# Mutating a nanobody against a Pseudomonas monooxygenase

The target is an antibiotic biosynthesis monooxygenase from Pseudomonas: MTTHHLAYVRACRGRSTQLGAYLRDLQEPVARLPGCLAFNVEPLPGGVWRLQGSWESLAARQRFFTAPLLQEMFSGLLRDGLLGSLECQSDEHG

The starting nanobody, numbered sequentially along its chain like the target: QVQLVETGGGLVQPGGSLRLSCTASGFTSTIILHTWYRQAPGKQRELVAVIIGDGANRNYTDSVRGRFTISRDNTKNMVYLQMNSLKPEDTAVYYCNVNGADSWGQGTQVTVSS

Modelled complex:
Amino acid sequence: MTTHHLAYVRACRGRSTQLGAYLRDLQEPVARLPGCLAFNVEPLPGGVWRLQGSWESLAARQRFFTAPLLQEMFSGLLRDGLLGSLECQSDEHG
Amino acid sequence: QVQLVETGGGLVQPGGSLRLSCTASGFTSTIILHTWYRQAPGKQRELVAVIIGDGANRNYTDSVRGRFTISRDNTKNMVYLQMNSLKPEDTAVYYCNVNGADSWGQGTQVTVSS
């Protein structure tokens, strides 16, 4: 069953361009993950970036959340002081 | 109704340790993201640590890396923050959060004072 998620990633003050570079580097690798139907990164006002993912199944999306490439990205964001806040929304219950 | 309860704060000397706990209840959706934030007086709330998915993806801000450990007990829906080698600059109210929702507990005060 196809499933979707949104993430809103807010940069620390003055860091939106650098945060965006990290997030845009995810697009190609994530699109190649098993079960990924679409993955998009776009800037929003106020230093916020919206990530949208579509997945063939809930299991495919959950494997993305534990994937090494995502952990490496977060490690960089936190090391470089780029990540101000993170929100995740999904269209499924339970 | 979503409820978040933080416990485990206290007064400790520099170099000491504390273990914070977070209990989350009232959620109707899957919890995929747990975070700890802290807020010192007069400062903005800042992210400290994150744990994602089944708990394999964990990361920390540089100021706490190597000293703090976030962990999760999946059987009890509890998240912890083990804080070692505490410094005065760690003094803050600590908040847990799930999925980044705009729902917050009262937090737990950590005070590191010589």

All structures and outcomes here come from computation, and none has been confirmed by experiment.

1. The first variant is Asp54Ser + Asn57Thr, in the binder's CDR2. In the starting design, our initial reference, Asp54 grazes target Thr66, while Asn57 hydrogen-bonds to the backbone of target Phe65 and rests against Gln71. With these mutations, the binder is predicted to bind much less readily. No reliable pose emerges, so the contacts cannot explain the loss, and neither mutation can be singled out.

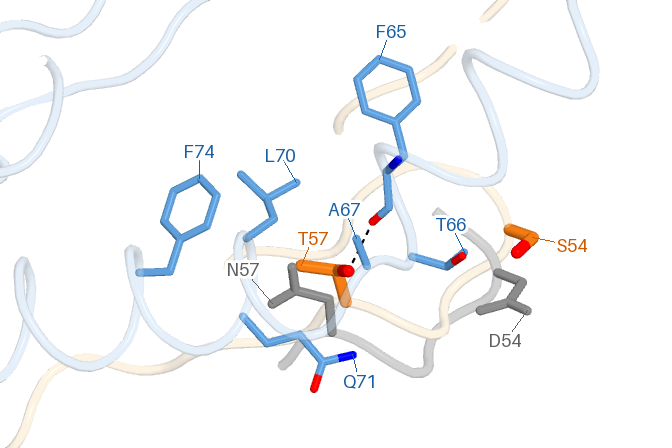
Asn57Thr and Asp54Ser near target Phe65, Thr66 and Gln71, with old side chains in gray, new ones in orange and target residues in blue. Throughout, dashed lines are the polar contacts of just the one model drawn; the text goes by what most predictions agree on, which may be fewer bonds.

2. Thr30Asp + Asn99His changes CDR1 and CDR3. Thr30 brushes target Glu92 and Gly94, and Asn99 forms a backbone-to-backbone hydrogen bond with Cys88, in a target strand. The pair probably impairs binding severely, according to the prediction. The binder's placement is uncertain, though a bulky ring at position 99 could plausibly hinder the close approach that backbone pairing requires.

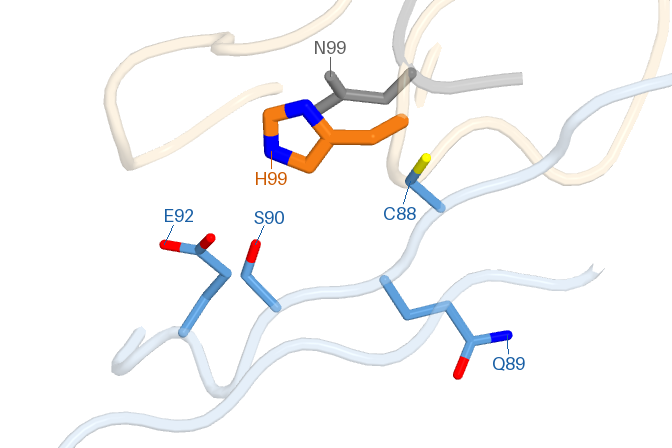
Asn99His beside target Cys88, Gln89, Ser90 and Glu92.

3. Arg58Thr + Asn99His combines the same histidine with a mutation of CDR2's Arg58, which only skims target Gln71. Against the reference, this variant is expected to bind far more weakly. Again there is no dependable pose. Two failures sharing His99 cast suspicion on it, although neither tests it alone.

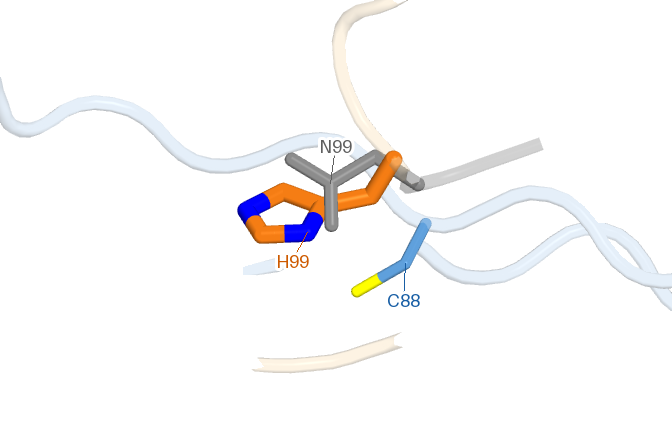
Asn99His near target Cys88, with the variant superimposed on the earlier design's pose.

4. Ala56Ser + Asn99Thr adds a hydroxyl to CDR2's Ala56, which lightly touches target Gln71, and replaces the asparagine paired with target Cys88. The binder is now predicted to bind less readily, and its pose is unresolved. Threonine is small, so if position 99 is responsible, shape or hydrogen-bonding ability may matter as well as size.

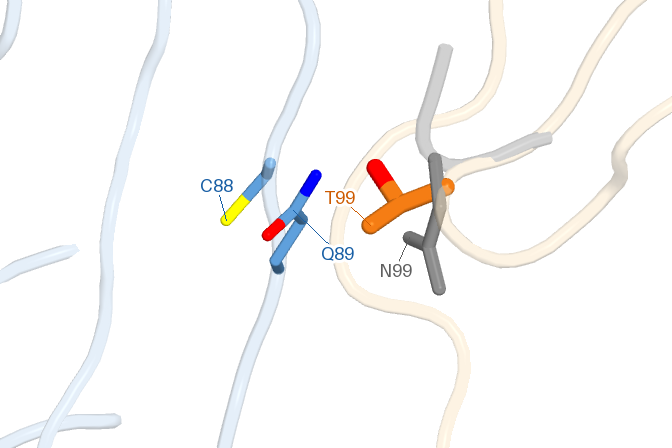
Asn99Thr near target Cys88 and Gln89, with the variant overlaid on the earlier design's pose.

5. Ile52Pro alters a CDR2 residue that sits against Phe65 and Phe74, aromatic side chains in the target's helical region. The mutation is expected to impair binding. The variant cannot be placed with confidence, but proline has less reach than isoleucine, lacks a backbone NH and constrains the chain, any of which might disturb this hydrophobic contact.

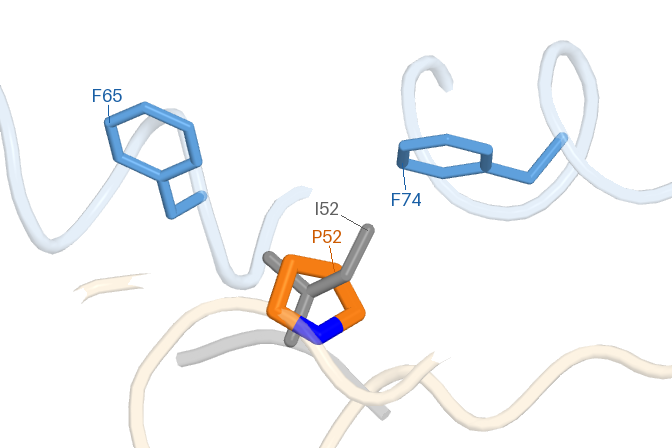
Ile52Pro next to target Phe65 and Phe74.

6. Ala56Thr + Asn57Thr replaces the alanine skimming target Gln71 and the asparagine that contacts Gln71 and the Phe65 backbone. Variant and reference are predicted to bind about equally. Thr57 preserves the asparagine's contacts, Thr56 leans on target Thr66, and binder Asn59 gains a hydrogen bond to target Ser75. Threonine can apparently stand in at position 57 here, so it is unlikely to explain the first variant's loss alone.

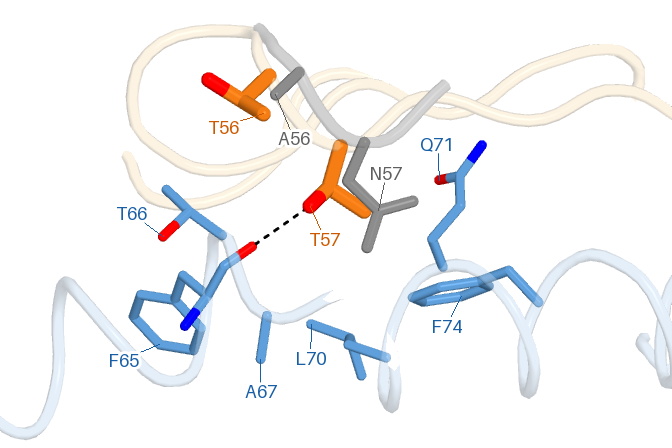
Asn57Thr and Ala56Thr near target Phe65, Thr66 and Gln71.

7. Leu33Met + Asn59Val touches both the strand and the helical part of the site. CDR1's Leu33 lies against target Leu86, while CDR2's Asn59 hydrogen-bonds to the backbone of target Gln71 and contacts Phe74, Ser75 and Leu78. So mutated, the binder is predicted to bind much less readily. No trustworthy pose is available. Valine cannot make the side-chain hydrogen bond and may be too short to compensate through packing, but Met33 could equally be the cause.

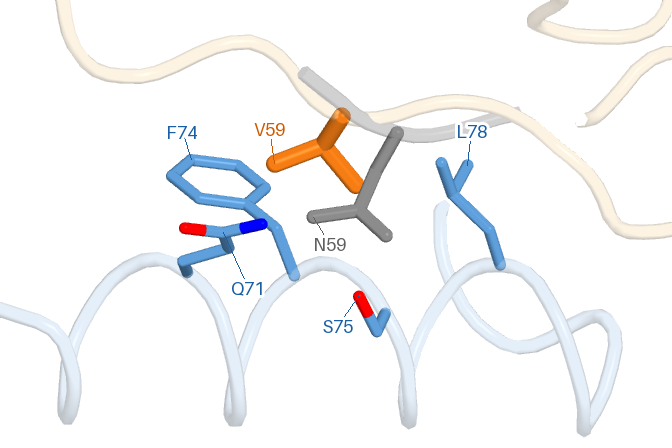
Asn59Val facing target Gln71, Phe74, Ser75 and Leu78.

8. Asp54Tyr puts an aromatic ring in place of the aspartate that grazes target Thr66. It probably makes little difference to modelled binding. Tyr54 settles against target Gln62, but a contact at the rim of the interface may bury too little surface to matter. The starting design remains the reference.

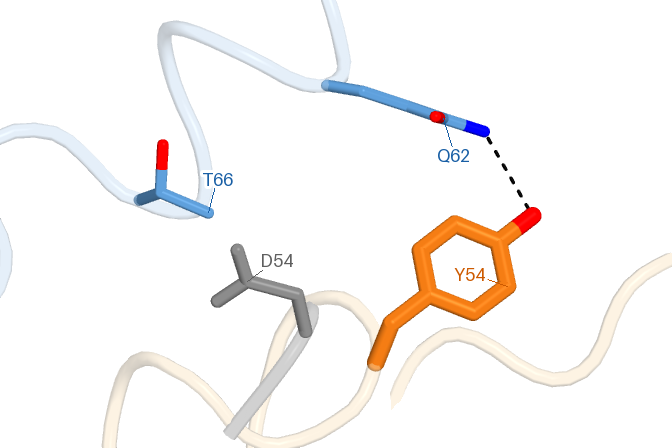
Asp54Tyr near target Gln62 and Thr66.

9. Ala56Gly removes the methyl group from a residue in marginal contact with target Gln71. Compared with the reference, the variant is predicted to bind more tightly. Gly56 only brushes target Thr66 and Gln71, so direct contacts do not explain the gain. Glycine allows backbone angles that alanine, serine and threonine disfavor, which may let CDR2 settle more comfortably. This variant becomes the reference.

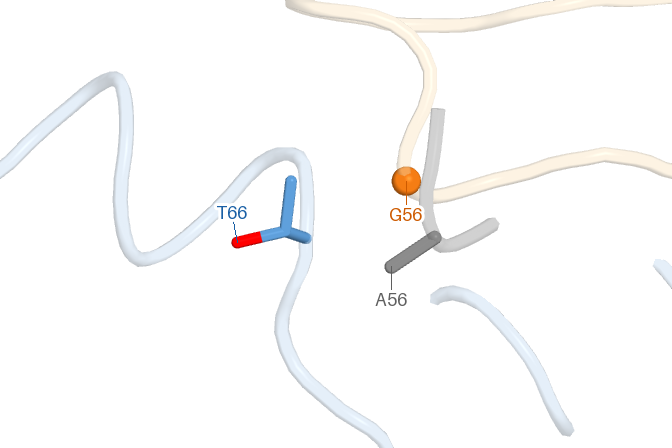
Ala56Gly near target Thr66.

10. Leu33Val + Arg58Gly shortens two binder side chains. In the new reference, Leu33 contacts target Leu86, Glu87 and Cys88, and the backbone of Arg58 hydrogen-bonds to target Gln71. The binder is now expected to bind much more readily. Val33 keeps only Leu86, and Gly58 has no lasting contact. Binder Leu47 and Val50 now reach target Leu78. Ile52 gains a backbone hydrogen bond to Gln71 but leaves Phe65, and Asn57 loses its Phe65 bond and its packing on Gln71. The smaller residues may let the binder reseat against the helix, though their contributions cannot be separated. Both are carried forward.

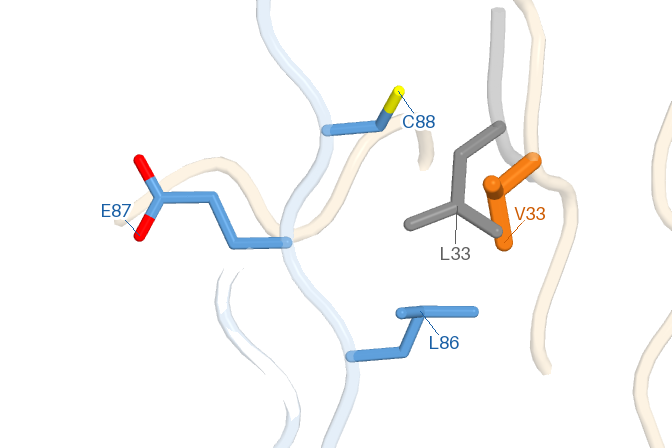
Leu33Val beside target Leu86, Glu87 and Cys88.

11. Next comes Thr30Asp + Ile52Phe. Thr30 skims target Gln62 and the tail from Glu92 to Gly94, while Ile52 packs against target Phe74 and Leu86 and bonds through its backbone to Gln71. The combination is predicted to impair binding. Asp30 forms a salt bridge with target Arg61, and binder Val33 picks up target Cys88. Phe52 keeps the hydrophobic partners but loses the Gln71 bond. Perhaps the ring displaces the CDR2 backbone, and an exposed salt bridge is too little compensation, but neither mutation is isolated.

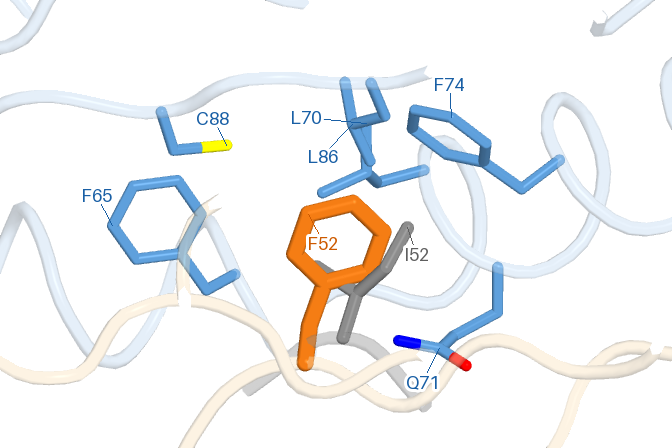
Ile52Phe among target Phe65, Gln71, Phe74 and Leu86.

12. Asn99His is now tried alone, at the residue whose backbone pairs with target Cys88. Relative to the reference, the variant is computed to bind far more weakly. His99 rests on target Cys88 and Gln89, but the backbone hydrogen bond is gone. Binder Ile52 trades target Leu86 for Phe65, and Val33 reaches Cys88. Here the histidine is responsible, probably because it disrupts pairing with the strand, which would also fit the earlier His99 variants.

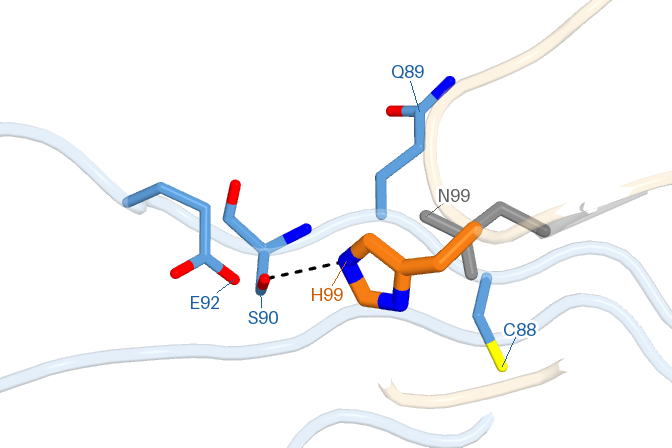
Asn99His alongside target Cys88, Gln89, Ser90 and Glu92.

13. Ile52Trp + Asn59Tyr introduces two aromatics into CDR2. Ile52 contacts target Phe74, Leu86 and Gln71, while Asn59 lies along Phe74, Ser75 and Leu78 and hydrogen-bonds to the Ser75 backbone. With both rings, the binder is predicted to bind much less readily. Trp52 meets target Phe65, Leu70 and Phe74 but gives up Leu86 and the Gln71 bond. Tyr59 keeps the asparagine's packing and bonds to Gln71 instead of Ser75. Binder Leu47 loses target Leu78, and Asn57 loses its backbone bond to Gln71, suggesting that the added bulk pushes neighboring residues out of place.

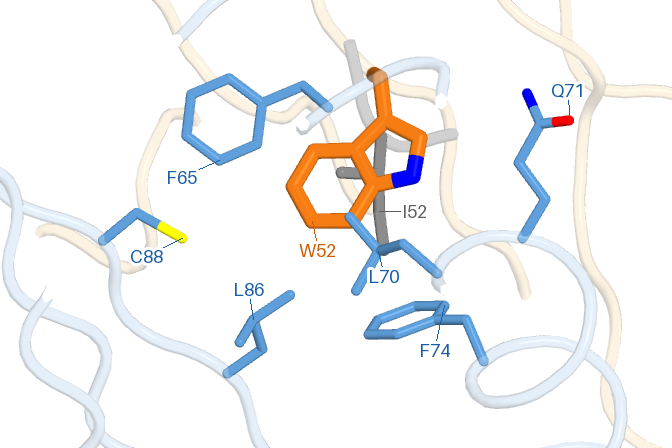
Ile52Trp among target Phe65, Leu70, Phe74 and Leu86.

14. Ser29Phe + Asn59Met replaces a CDR1 serine that grazes target Ser90, Glu92 and His93, along with the asparagine bonded to the target Ser75 backbone. The pair probably improves binding, as modelled. Phe29 merely brushes Glu92, while Met59 gives up the hydrogen bond and lies along target Gln71, Phe74 and Ser75. In the binder's framework, Tyr60 gains a backbone-to-backbone bond with target Arg79, and Thr61 meets Leu78. Binder Asn99 adds a bond to the Cys88 backbone. Flexible, unbranched methionine may follow the helix better than valine or tyrosine, although Phe29 could also contribute. Both mutations join the reference.

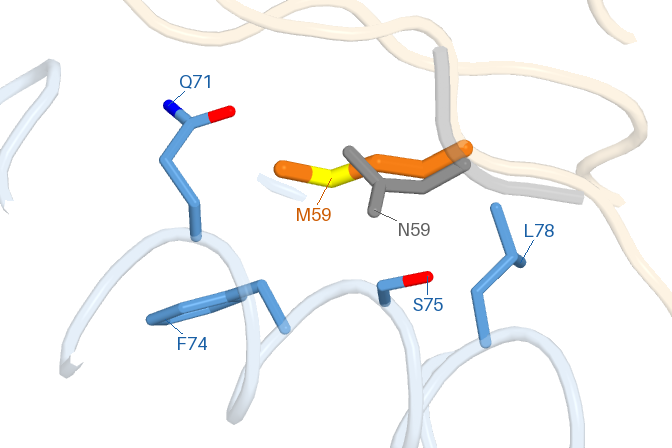
Asn59Met against target Gln71, Phe74, Ser75 and Leu78.

15. Ile32Leu moves the branch point of a CDR1 side chain that packs against target Phe65 and Cys88. Variant and reference are expected to bind about the same. Leu32 keeps both partners, binder Val33 gains target Cys88, and Asn99 loses its added hydrogen bond. Either aliphatic shape seems to serve here, and the reference keeps Ile32.

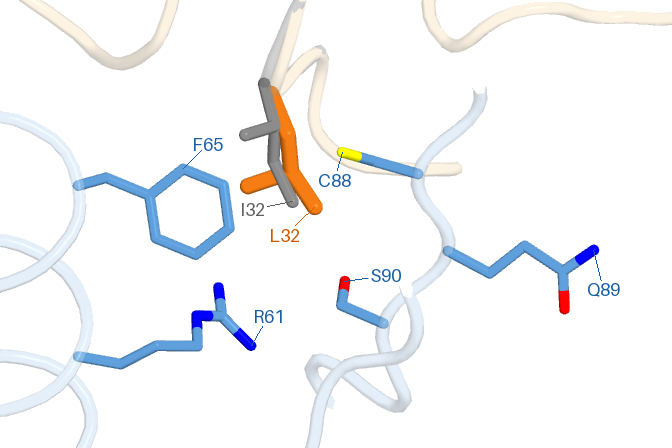
Ile32Leu near target Arg61, Phe65 and Cys88.

16. Ile52Leu + Met59Asn makes the same isomer swap in CDR2 and restores the original asparagine. Ile52 currently packs against target Phe65, Phe74 and Leu86 and bonds to Gln71, and Met59 covers Gln71, Phe74 and Ser75. The binder is now predicted to bind far less readily. Leu52 touches only target Leu70 and Phe74. Asn59 recovers its earlier contacts, but the gains at binder Tyr60, Thr61 and Asn99 disappear. Since Asn59 served in earlier references, the size of the loss hints that isoleucine's shape matters at position 52, though the two effects remain entangled.

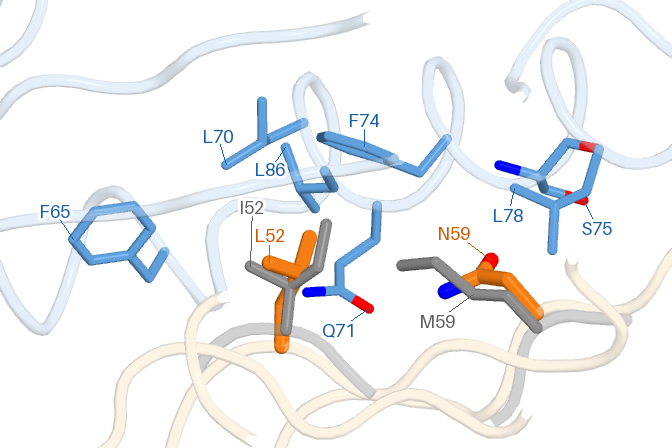
Ile52Leu and Met59Asn near target Phe65, Leu70, Phe74, Ser75 and Leu78.

The best design is variant 14, which carries Ser29Phe + Leu33Val + Ala56Gly + Arg58Gly + Asn59Met. It has a confidently modelled interface and is predicted to bind far better than the starting nanobody.

Its sequence is: QVQLVETGGGLVQPGGSLRLSCTASGFTFTIIVHTWYRQAPGKQRELVAVIIGDGGNGMYTDSVRGRFTISRDNTKNMVYLQMNSLKPEDTAVYYCNVNGADSWGQGTQVTVSS

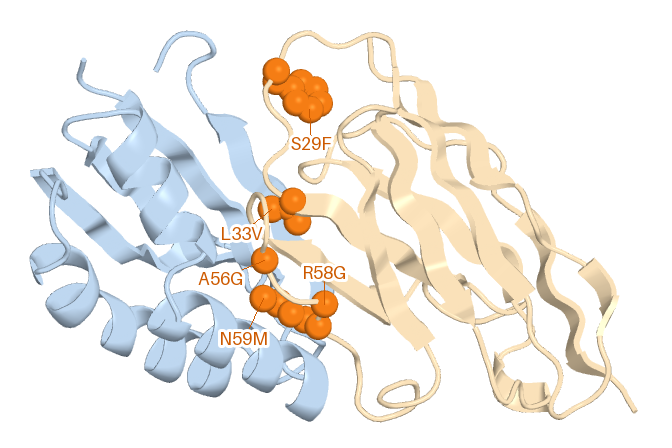
The final complex, with the target in pale blue, the binder in pale orange and side chains that differ from the start as orange spheres.

For this target, the predictions favor a binder that covers the hydrophobic surface of Phe65, Phe74, Leu78 and Leu86 with aliphatic side chains. Binder Ile52 is central, and positions 32 and 33 support it, with isoleucine or leucine at 32 and a compact valine at 33. Binder Leu47, Val50 and Thr61 gather around target Leu78, while methionine at 59 lies along the helix. Other framework residues extend the contact, Tyr37 to target Ser85 and Asp62 to Arg79.

The predictions also favor hydrogen bonds from the binder's backbone: Asn99 to target Cys88, Ile52 and Asn57 to Gln71, and Tyr60 to Arg79. Glycine is preferred at binder position 56, and the largest gain comes with glycine at 58 and valine at 33 together.

The clearest mutations to avoid are histidine at 99 and proline at 52, each unfavorable alone. Threonine at 99, leucine or aromatics at 52, and valine or tyrosine at 59 are suspect, having appeared only in losing pairs. New contacts at the rim, as from Tyr54 or Asp30, bring no evident benefit, so the predictions favor preserving the central fit and its backbone bonds.